# A nanobody interface with peptidyl-prolyl cis-trans isomerase C

The nanobody covers a surface of peptidyl-prolyl cis-trans isomerase C where a largely hydrophobic pocket is bordered by loops presenting a proline, a phenylalanine and a lysine.

Target sequence: MANKVKASHILVDKHSQAEKIHDQVTKHNFSNLAKNFSTCPSRKKGGNLGEFGRGQMVKEFDKVVFAMEVGEISKPVKTKFGYHIIMRTK

Starting nanobody: QVQLVESGGGLVQVGGSLRLSCVVSGSPEMSSYIGWYRQAPGKRREMVADIADDGRTTYAGSVKGRFTISRDNAKKTSYLQMNNVKPEDTGVYYCRLEALRIYWGQGTQVTVSS

A model of the two together, with the target as the first chain:
């Protein structure tokens, strides 16, 4: 069976900044935090990355998001781009 | 929509040189690495070289000293200079852009003949 998810993320450069965001983030404010703080161009869409399958994102991101439950918000996830807070929306 | 278009492939004699180009169109959400992979018949696609936004490069051991990757960020283009080519360099060469999302081109054939 093909597995696809939808997710949003907030990307920041420093672990400490990611921890501060994680401490305050909710499903309700996620989009605004992304718009205000994310360094990824997806910030203009509230961090929305749309739908994707396994192997379509970098390995560290892929491993986390496909293990998350719908509605879950991750702890900071390190990739070569910095630190991500991920919300799985589907 | 992000697209990667490779060019410059073809037939090259052992010991010769060939230059591949990869043009990125569209606006990827983030760009950190652009690279070249290759696939010989019956083999898995393998990394050849990649280059970060800041110019840092990584090469597979099998091409070290013979291939050079470069990028021109203003032109959104990556180049792979292949020198002193060997028969084992034969394969389809794919451009890969590793933003958060991974993008692939369609590939360009390189055939090394004696």
């Amino acid at each position: 069976m093909a597995n696809k998810v939808k997710a949003s993320h907030i990307l920041v450069d420093k672990h400490s900044q990611a921890e501060k965001i994680h401490d305050q983030v909710t499903k309700h404010n996620f989009s605004n935090l992304a718009k205000n703080f994310s360094t990824c161009p997806s910030r203009k869409k509230g961090g929305n990355l749309g739908e994707f399958g396994r192997g379509q994102m970098v390995k560290e991101f892929d491993k986390v998001v496909f293990a998350m439950e719908v509605g879950e918000i991750s702890k900071p996830v390190k990739t070569k781009f910095g630190y991500h807070i991920i919300m799985r929306t589907k | 929509q992000v697209q990667l278009v490779e060019s410059g492939g073809g037939l090259v004699q052992v010991g010769g040189s060939l230059r591949l180009s990869c043009v990125v169109s569209g606006s990827p959400e983030m760009s950190s690495y652009i690279g070249w992979y290759r696939q010989a018949p019956g083999k898995r696609r393998e990394m050849v070289a990649d280059i970060a936004d800041d110019g840092r490069t990584t090469y597979a051991g099998s091409v070290k000293g013979r291939f050079t990757i470069s990028r021109d960020n203003a032109k959104k283009t990556s180049y792979l200079q292949m020198n002193n080519v060997k028969p084992e360099d034969t394969g389809v060469y794919y451009c890969r852009l590793e933003a958060l999302r991974i993008y692939w081109g369609q590939g360009t054939q390189v055939t090394v003949s004696s």

Numbering is sequential along each chain and follows no antibody scheme. The binder's CDR3 places L100 in the pocket, against target L49, M57 and F61, while CDR1 lies along target P41, K80 and F81. All structures and binding changes described here are computed, with none measured at the bench. Every change is made in the binder, and each mutant is compared with the working design, the best one so far.

## The K80 loop and the Q56–V58 segment

The first mutant combines Y33D and R101T. In CDR1, Y33 rests against target K80, while R101 in CDR3 hydrogen-bonds to the target L49 backbone and touches M57. The pair is expected to reduce affinity. No reliable binding mode emerges, perhaps because shorter side chains cannot reach these partners.

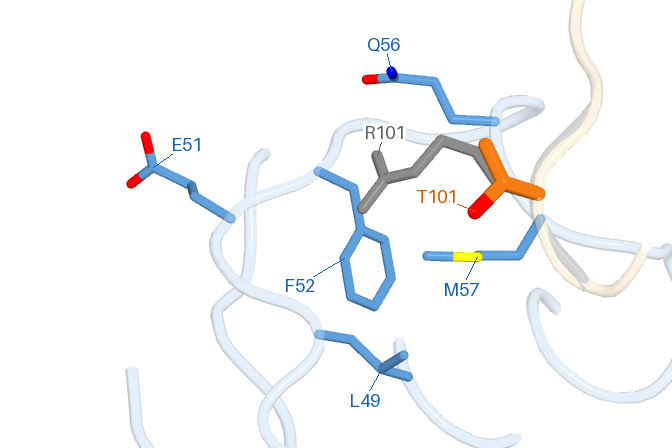
R101T near target L49 and M57, with the old side chain gray, the new one orange and target residues blue. Each close-up shows one of several predicted models, with close polar atoms joined by dashes; the text counts only contacts that most of the models share.

E98D shortens a CDR3 residue that touches target V58 and forms a salt bridge with K80. This change is expected to enhance affinity and enters the working design. D98 keeps those interactions, and binder I102 gains contact with V58. The shorter, less flexible acid may let CDR3 settle closer.

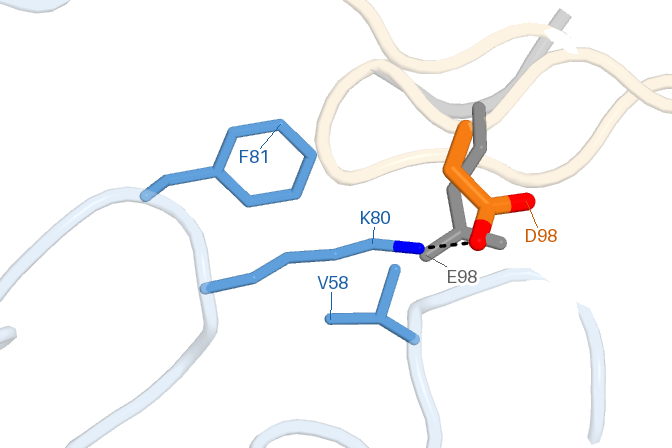
E98D beside target V58, K80 and F81.

Y33R is paired with A99I. Y33 now lies against target K80 and F81 and hydrogen-bonds to the K80 backbone, whereas A99 only grazes F81. A large drop in affinity is expected, and the complex cannot be placed with confidence. Arginine may repel K80, or isoleucine may crowd the loop.

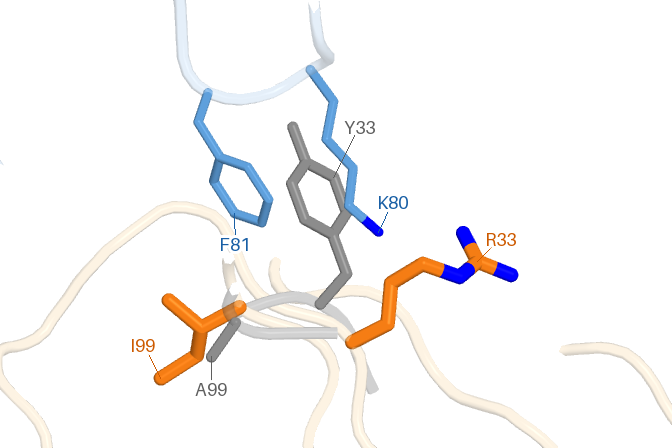
Y33R and A99I near target K80 and F81.

Y33E and I102E replace the same tyrosine and a CDR3 isoleucine that covers target M57 and V58, its backbone bonded to that of Q56. Together they are expected to reduce affinity sharply. The model finds no dependable pose, plausibly because carboxylates substitute poorly for side chains that cover nonpolar surface.

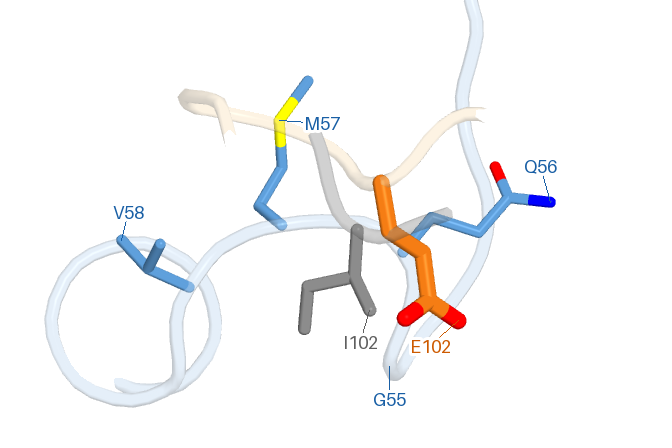
I102E beside target Q56, M57 and V58.

## CDR1 beside P41 and F81

E29D and S31K alter CDR1 residues that only brush target P41 and F81, respectively. The mutant is expected to bind more tightly, and both changes are carried forward. D29 settles against P41, K31 against F81, and binder L100 gains target H9. Lysine's long hydrocarbon stem may suit the phenyl ring, although the two contributions are not separated.

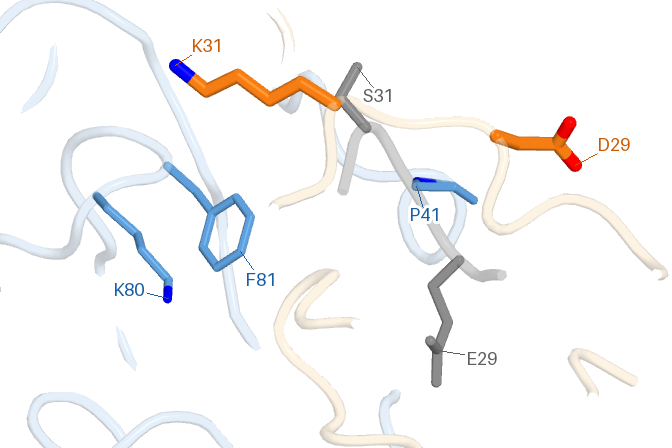
S31K and E29D near target P41 and F81.

K31S and D98E restore the starting residues at the F81 contact and the K80 salt bridge. Affinity is expected to fall steeply. The bridge survives and binder M30 gains target C40, but S31 scarcely reaches F81, Y33 loses F81 and its hydrogen bond, and L100 loses H9. A salt bridge alone thus seems insufficient without close packing around it.

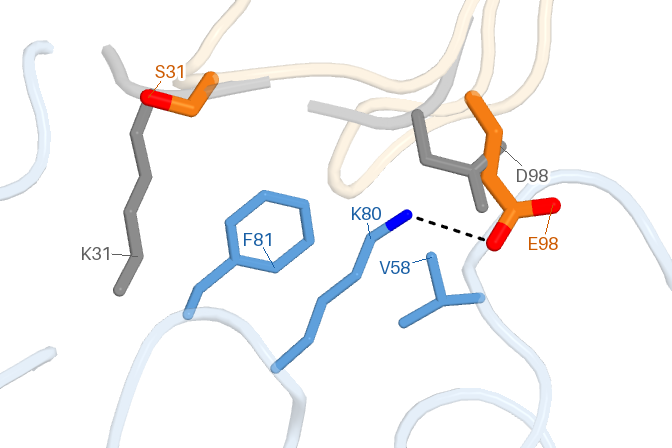
D98E and K31S near target V58, K80 and F81.

## The pocket around F61

L100M changes the CDR3 residue that contacts target H9, L49, M57 and F61 and shares a backbone hydrogen bond with V58. It is expected to reduce affinity. M100 keeps that bond and trades L49 for H84, while binder R101 gains a bond to the target E51 backbone. The pocket may prefer a compact, branched side chain to a flexible one.

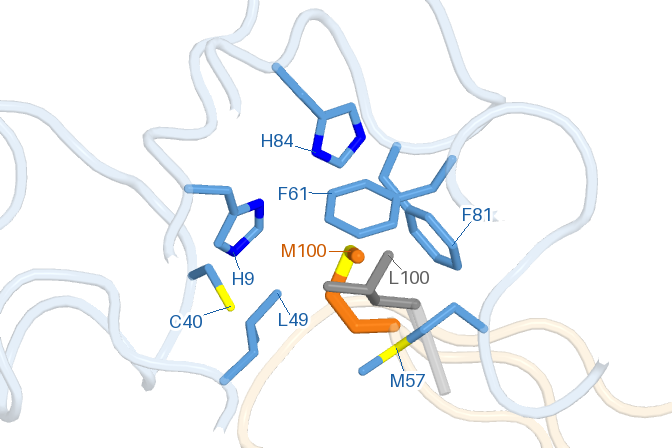
L100M among target H9, L49, M57, F61 and H84.

D29S and L100F change the P41 contact and the pocket leucine together. Weaker binding is expected. F100 adds contacts with target V58, F81 and H84, but S29 drifts from P41, binder Y33 loses its hydrogen bond, and D98 exchanges V58 for F81. The ring may fill the pocket at its neighbors' expense, though serine could share the cost.

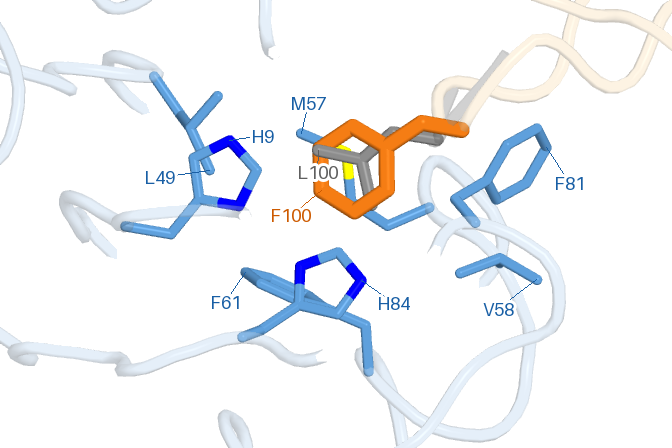
L100F among target H9, V58, F61, F81 and H84.

A99L and L100W enlarge both the alanine at the edge of target F81 and the pocket residue. This mutant is expected to lose much of its affinity. It has no well-defined bound position, suggesting more bulk than the site can hold.

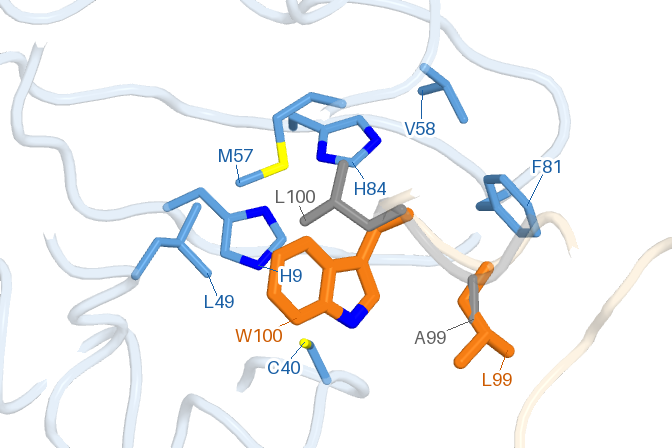
L100W and A99L near target H9, M57, V58 and F81.

## The P41 and K80–F81 loops

D29F and K31N replace the CDR1 residues lying against target P41 and F81. They are expected to reduce affinity substantially. F29 still meets P41 and binder R101 gains a bond to the target E51 backbone, but N31 makes only glancing contact with F81, L100 loses H9, and I102 loses its packing against Q56. Asparagine, like serine, may be too short at position 31.

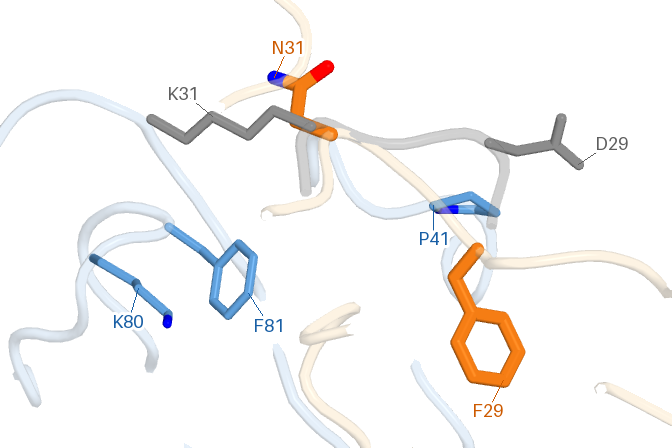
K31N and D29F near target P41 and F81.

D98W substitutes tryptophan for the aspartate that touches target V58 and pairs with K80. The expected result is far weaker binding. No credible pose is obtained, probably because the indole cannot form the salt bridge and needs much more room.

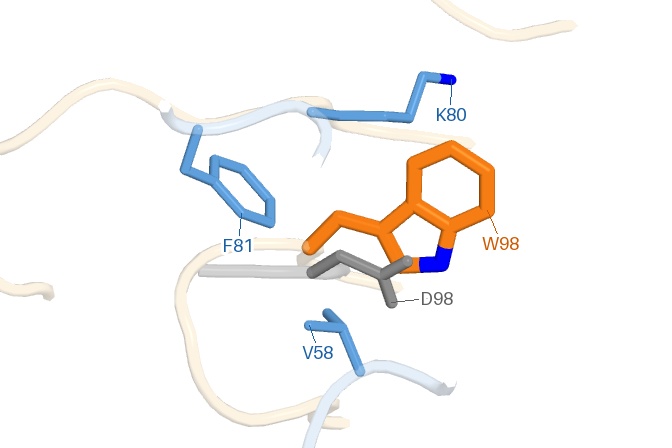
D98W beside target V58, K80 and F81.

Y33D and D98E alter the tyrosine and aspartate that both engage target K80. Affinity is expected to decline markedly. Both new acids form salt bridges with K80, and E98 adds a backbone hydrogen bond. However, position 33 gives up F81, binder M30 shifts from P41 to C40, L100 loses H9, and I102 loses V58. Extra charge pairing apparently cannot replace this packing.

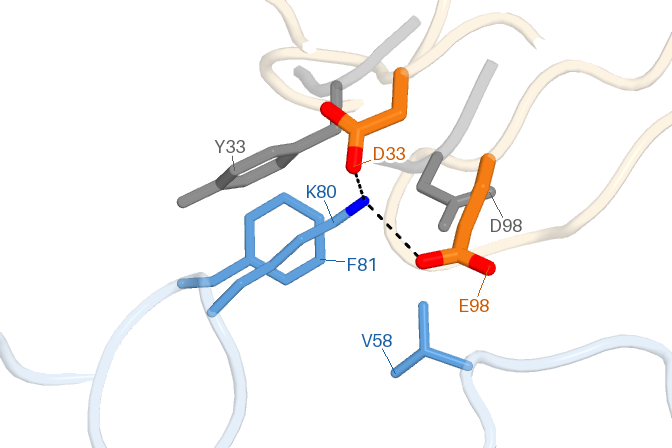
D98E and Y33D near target V58, K80 and F81.

M30L changes the CDR1 methionine that now spans target P41 and F81. A reduction in affinity is expected. L30 contacts L11, C40 and F81 but leaves P41, and binder D29, K31 and L100 lose P41, F81 and H9, respectively. The branched side chain may displace CDR1.

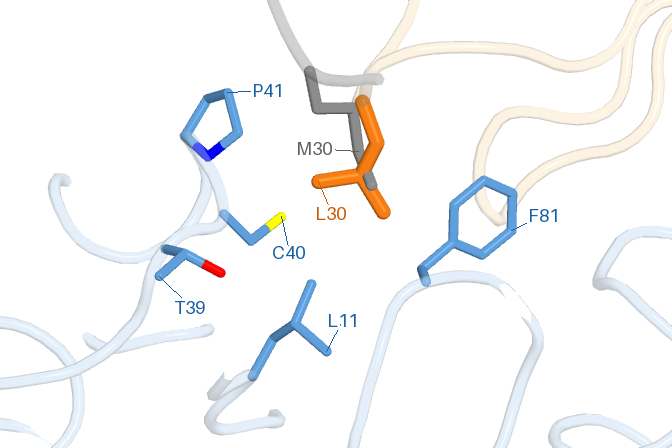
M30L among target L11, C40, P41 and F81.

## The pocket and the adjoining CDR1

P28V and L100V replace a CDR1 proline at the fringe of target P41 and the leucine in the pocket. The combination is expected to enhance affinity and becomes the working design. V28 remains peripheral. V100 keeps H9, F61 and the V58 backbone bond, exchanging L49 and M57 for F81 and H84. Compact valine may fit the aromatic side of the pocket better, but removing the proline could also help by relaxing CDR1.

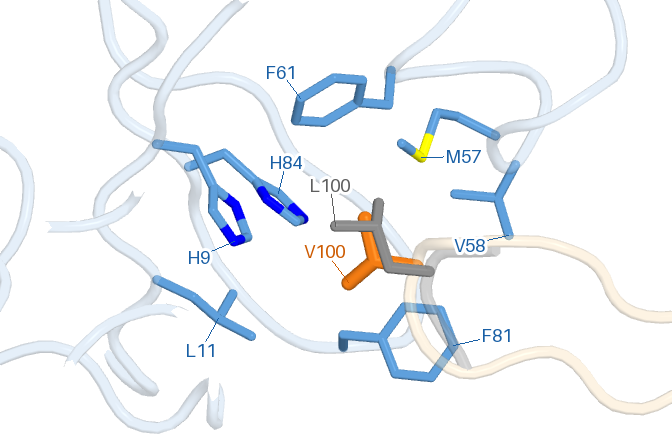
L100V among target H9, F61, F81 and H84.

S32D and V100A change a CDR1 serine that skims target F81 and the new pocket valine. They are expected to weaken binding severely. The binding mode becomes uncertain, possibly because alanine underfills the pocket or aspartate puts a charge beside the phenyl ring.

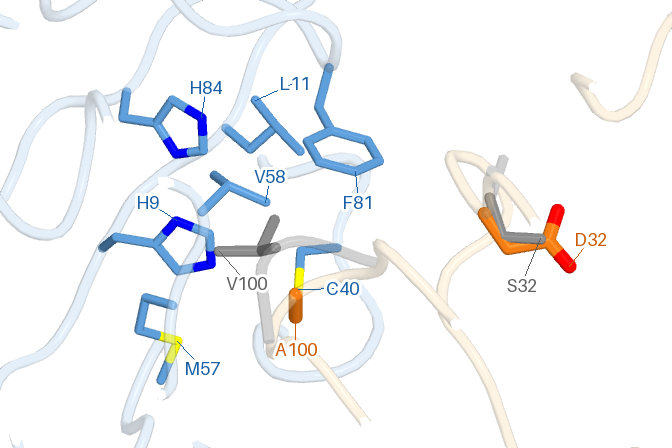
V100A and S32D, laid onto the earlier design's pose, near target H9, F81 and H84.

## The CDR3 flank and the CDR1 contacts

M30K is combined with I102T. At this stage M30 touches target C40, P41 and F81, and I102 covers Q56, M57 and V58. Much lower affinity is expected. K30 finds no stable partner, and T102 keeps only the backbone bond to Q56. Binder S27 and D29 pick up P41 and C40, but Y33 loses its hydrogen bond and D98 its packing against V58 and K80. Both sites probably need nonpolar side chains.

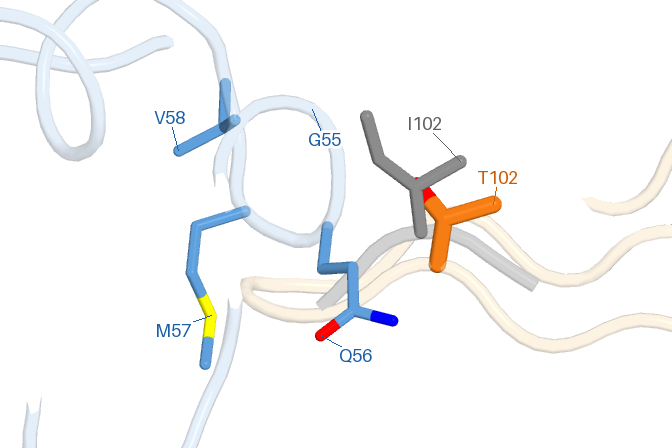
I102T beside target Q56, M57 and V58.

R101L and I102Q replace the arginine bonded to the target L49 backbone and the isoleucine covering Q56 to V58. The pair is expected to reduce affinity greatly, and no trustworthy complex is modelled. Leucine cannot donate the side-chain hydrogen bond and glutamine makes a nonpolar contact polar; either could be responsible.

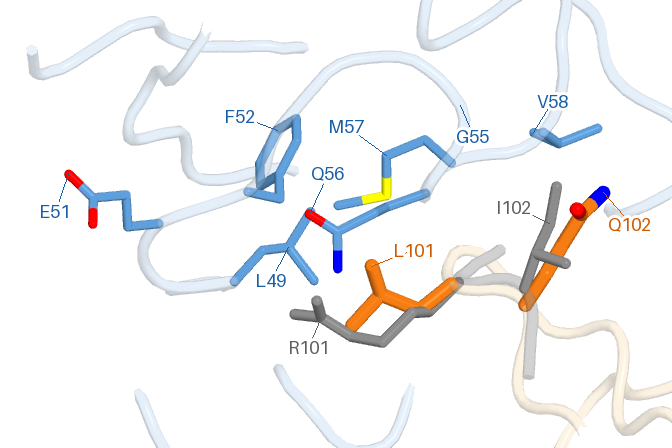
R101L and I102Q near target L49, Q56, M57 and V58.

M30T shortens the methionine lying against target C40, P41 and F81. This single change is expected to cost considerable affinity. T30 retains C40 and P41 but misses F81. Taken with the leucine and lysine mutants, this suggests that spanning P41 and F81 requires a long, unbranched, uncharged side chain.

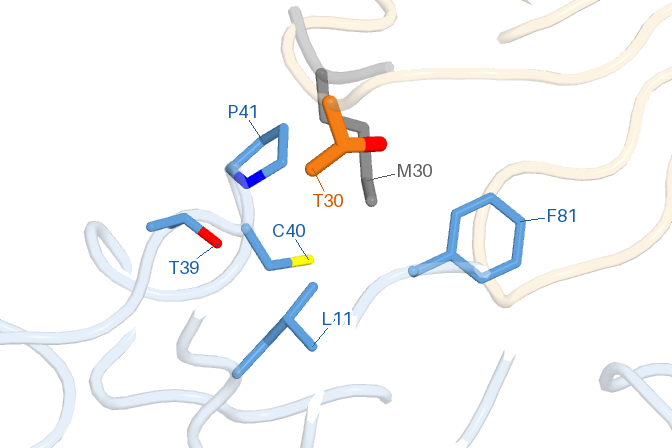
M30T among target C40, P41 and F81.

Y33L replaces the tyrosine that lies against target K80 and F81 and bonds to the K80 backbone. Its expected effect is a large reduction in affinity. L33 hardly reaches K80, binder M30 loses P41 and F81, and D98 loses V58. Hydrophobicity alone seems inadequate, and tyrosine's ring and hydrogen bonding probably steady the neighboring contacts.

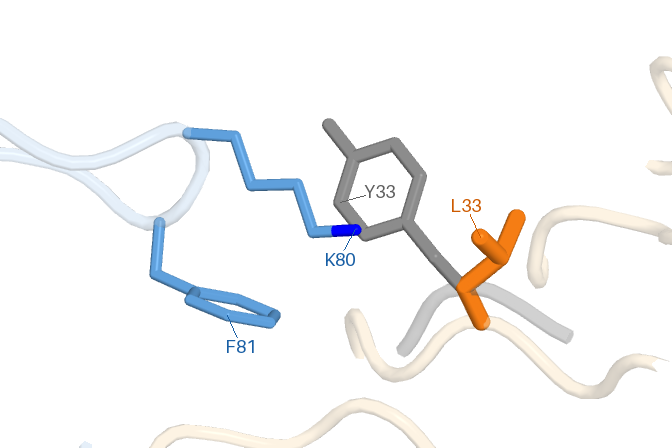
Y33L beside target K80 and F81.

## The complete interface

The best design carries P28V, E29D, S31K, E98D and L100V. Its interface is modelled with confidence, and it is expected to bind far more tightly than the starting nanobody.

Final nanobody: QVQLVESGGGLVQVGGSLRLSCVVSGSVDMKSYIGWYRQAPGKRREMVADIADDGRTTYAGSVKGRFTISRDNAKKTSYLQMNNVKPEDTGVYYCRLDAVRIYWGQGTQVTVSS

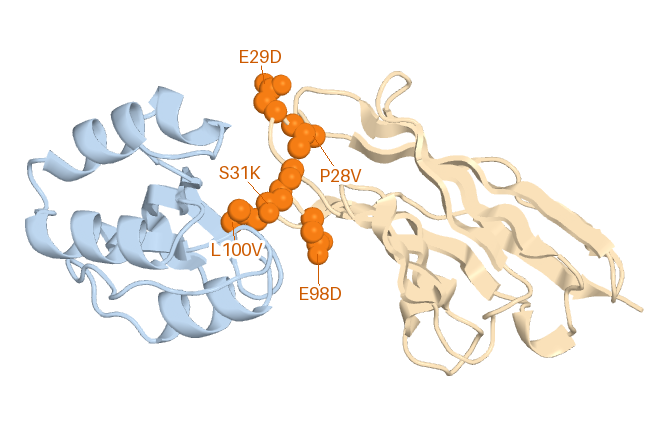
The final complex, with the target pale blue, the binder pale orange and side chains that differ from the start as orange spheres.

In CDR3, the predictions favor a short acid at position 98 to pair with target K80, and a compact, branched hydrophobic residue at 100 to meet H9, F61, F81 and H84. They also favor keeping R101 for the L49 backbone and I102 for M57 and V58, although these were only changed in pairs. The backbones of binder residues 100 and 102 bond to target V58 and Q56.

In CDR1, they favor methionine at 30 to span target P41 and F81, and tyrosine at 33 to hold K80 and F81. Aspartate at 29 against P41 and lysine at 31 against F81 are supported jointly, while the role of V28 is unresolved.

The predictions argue against bulky residues at 98 to 100, polar replacements at 30 or 102, and trading the Y33 ring for another charge beside K80. Added contacts appear to offer little when they disturb the fit of the two loops.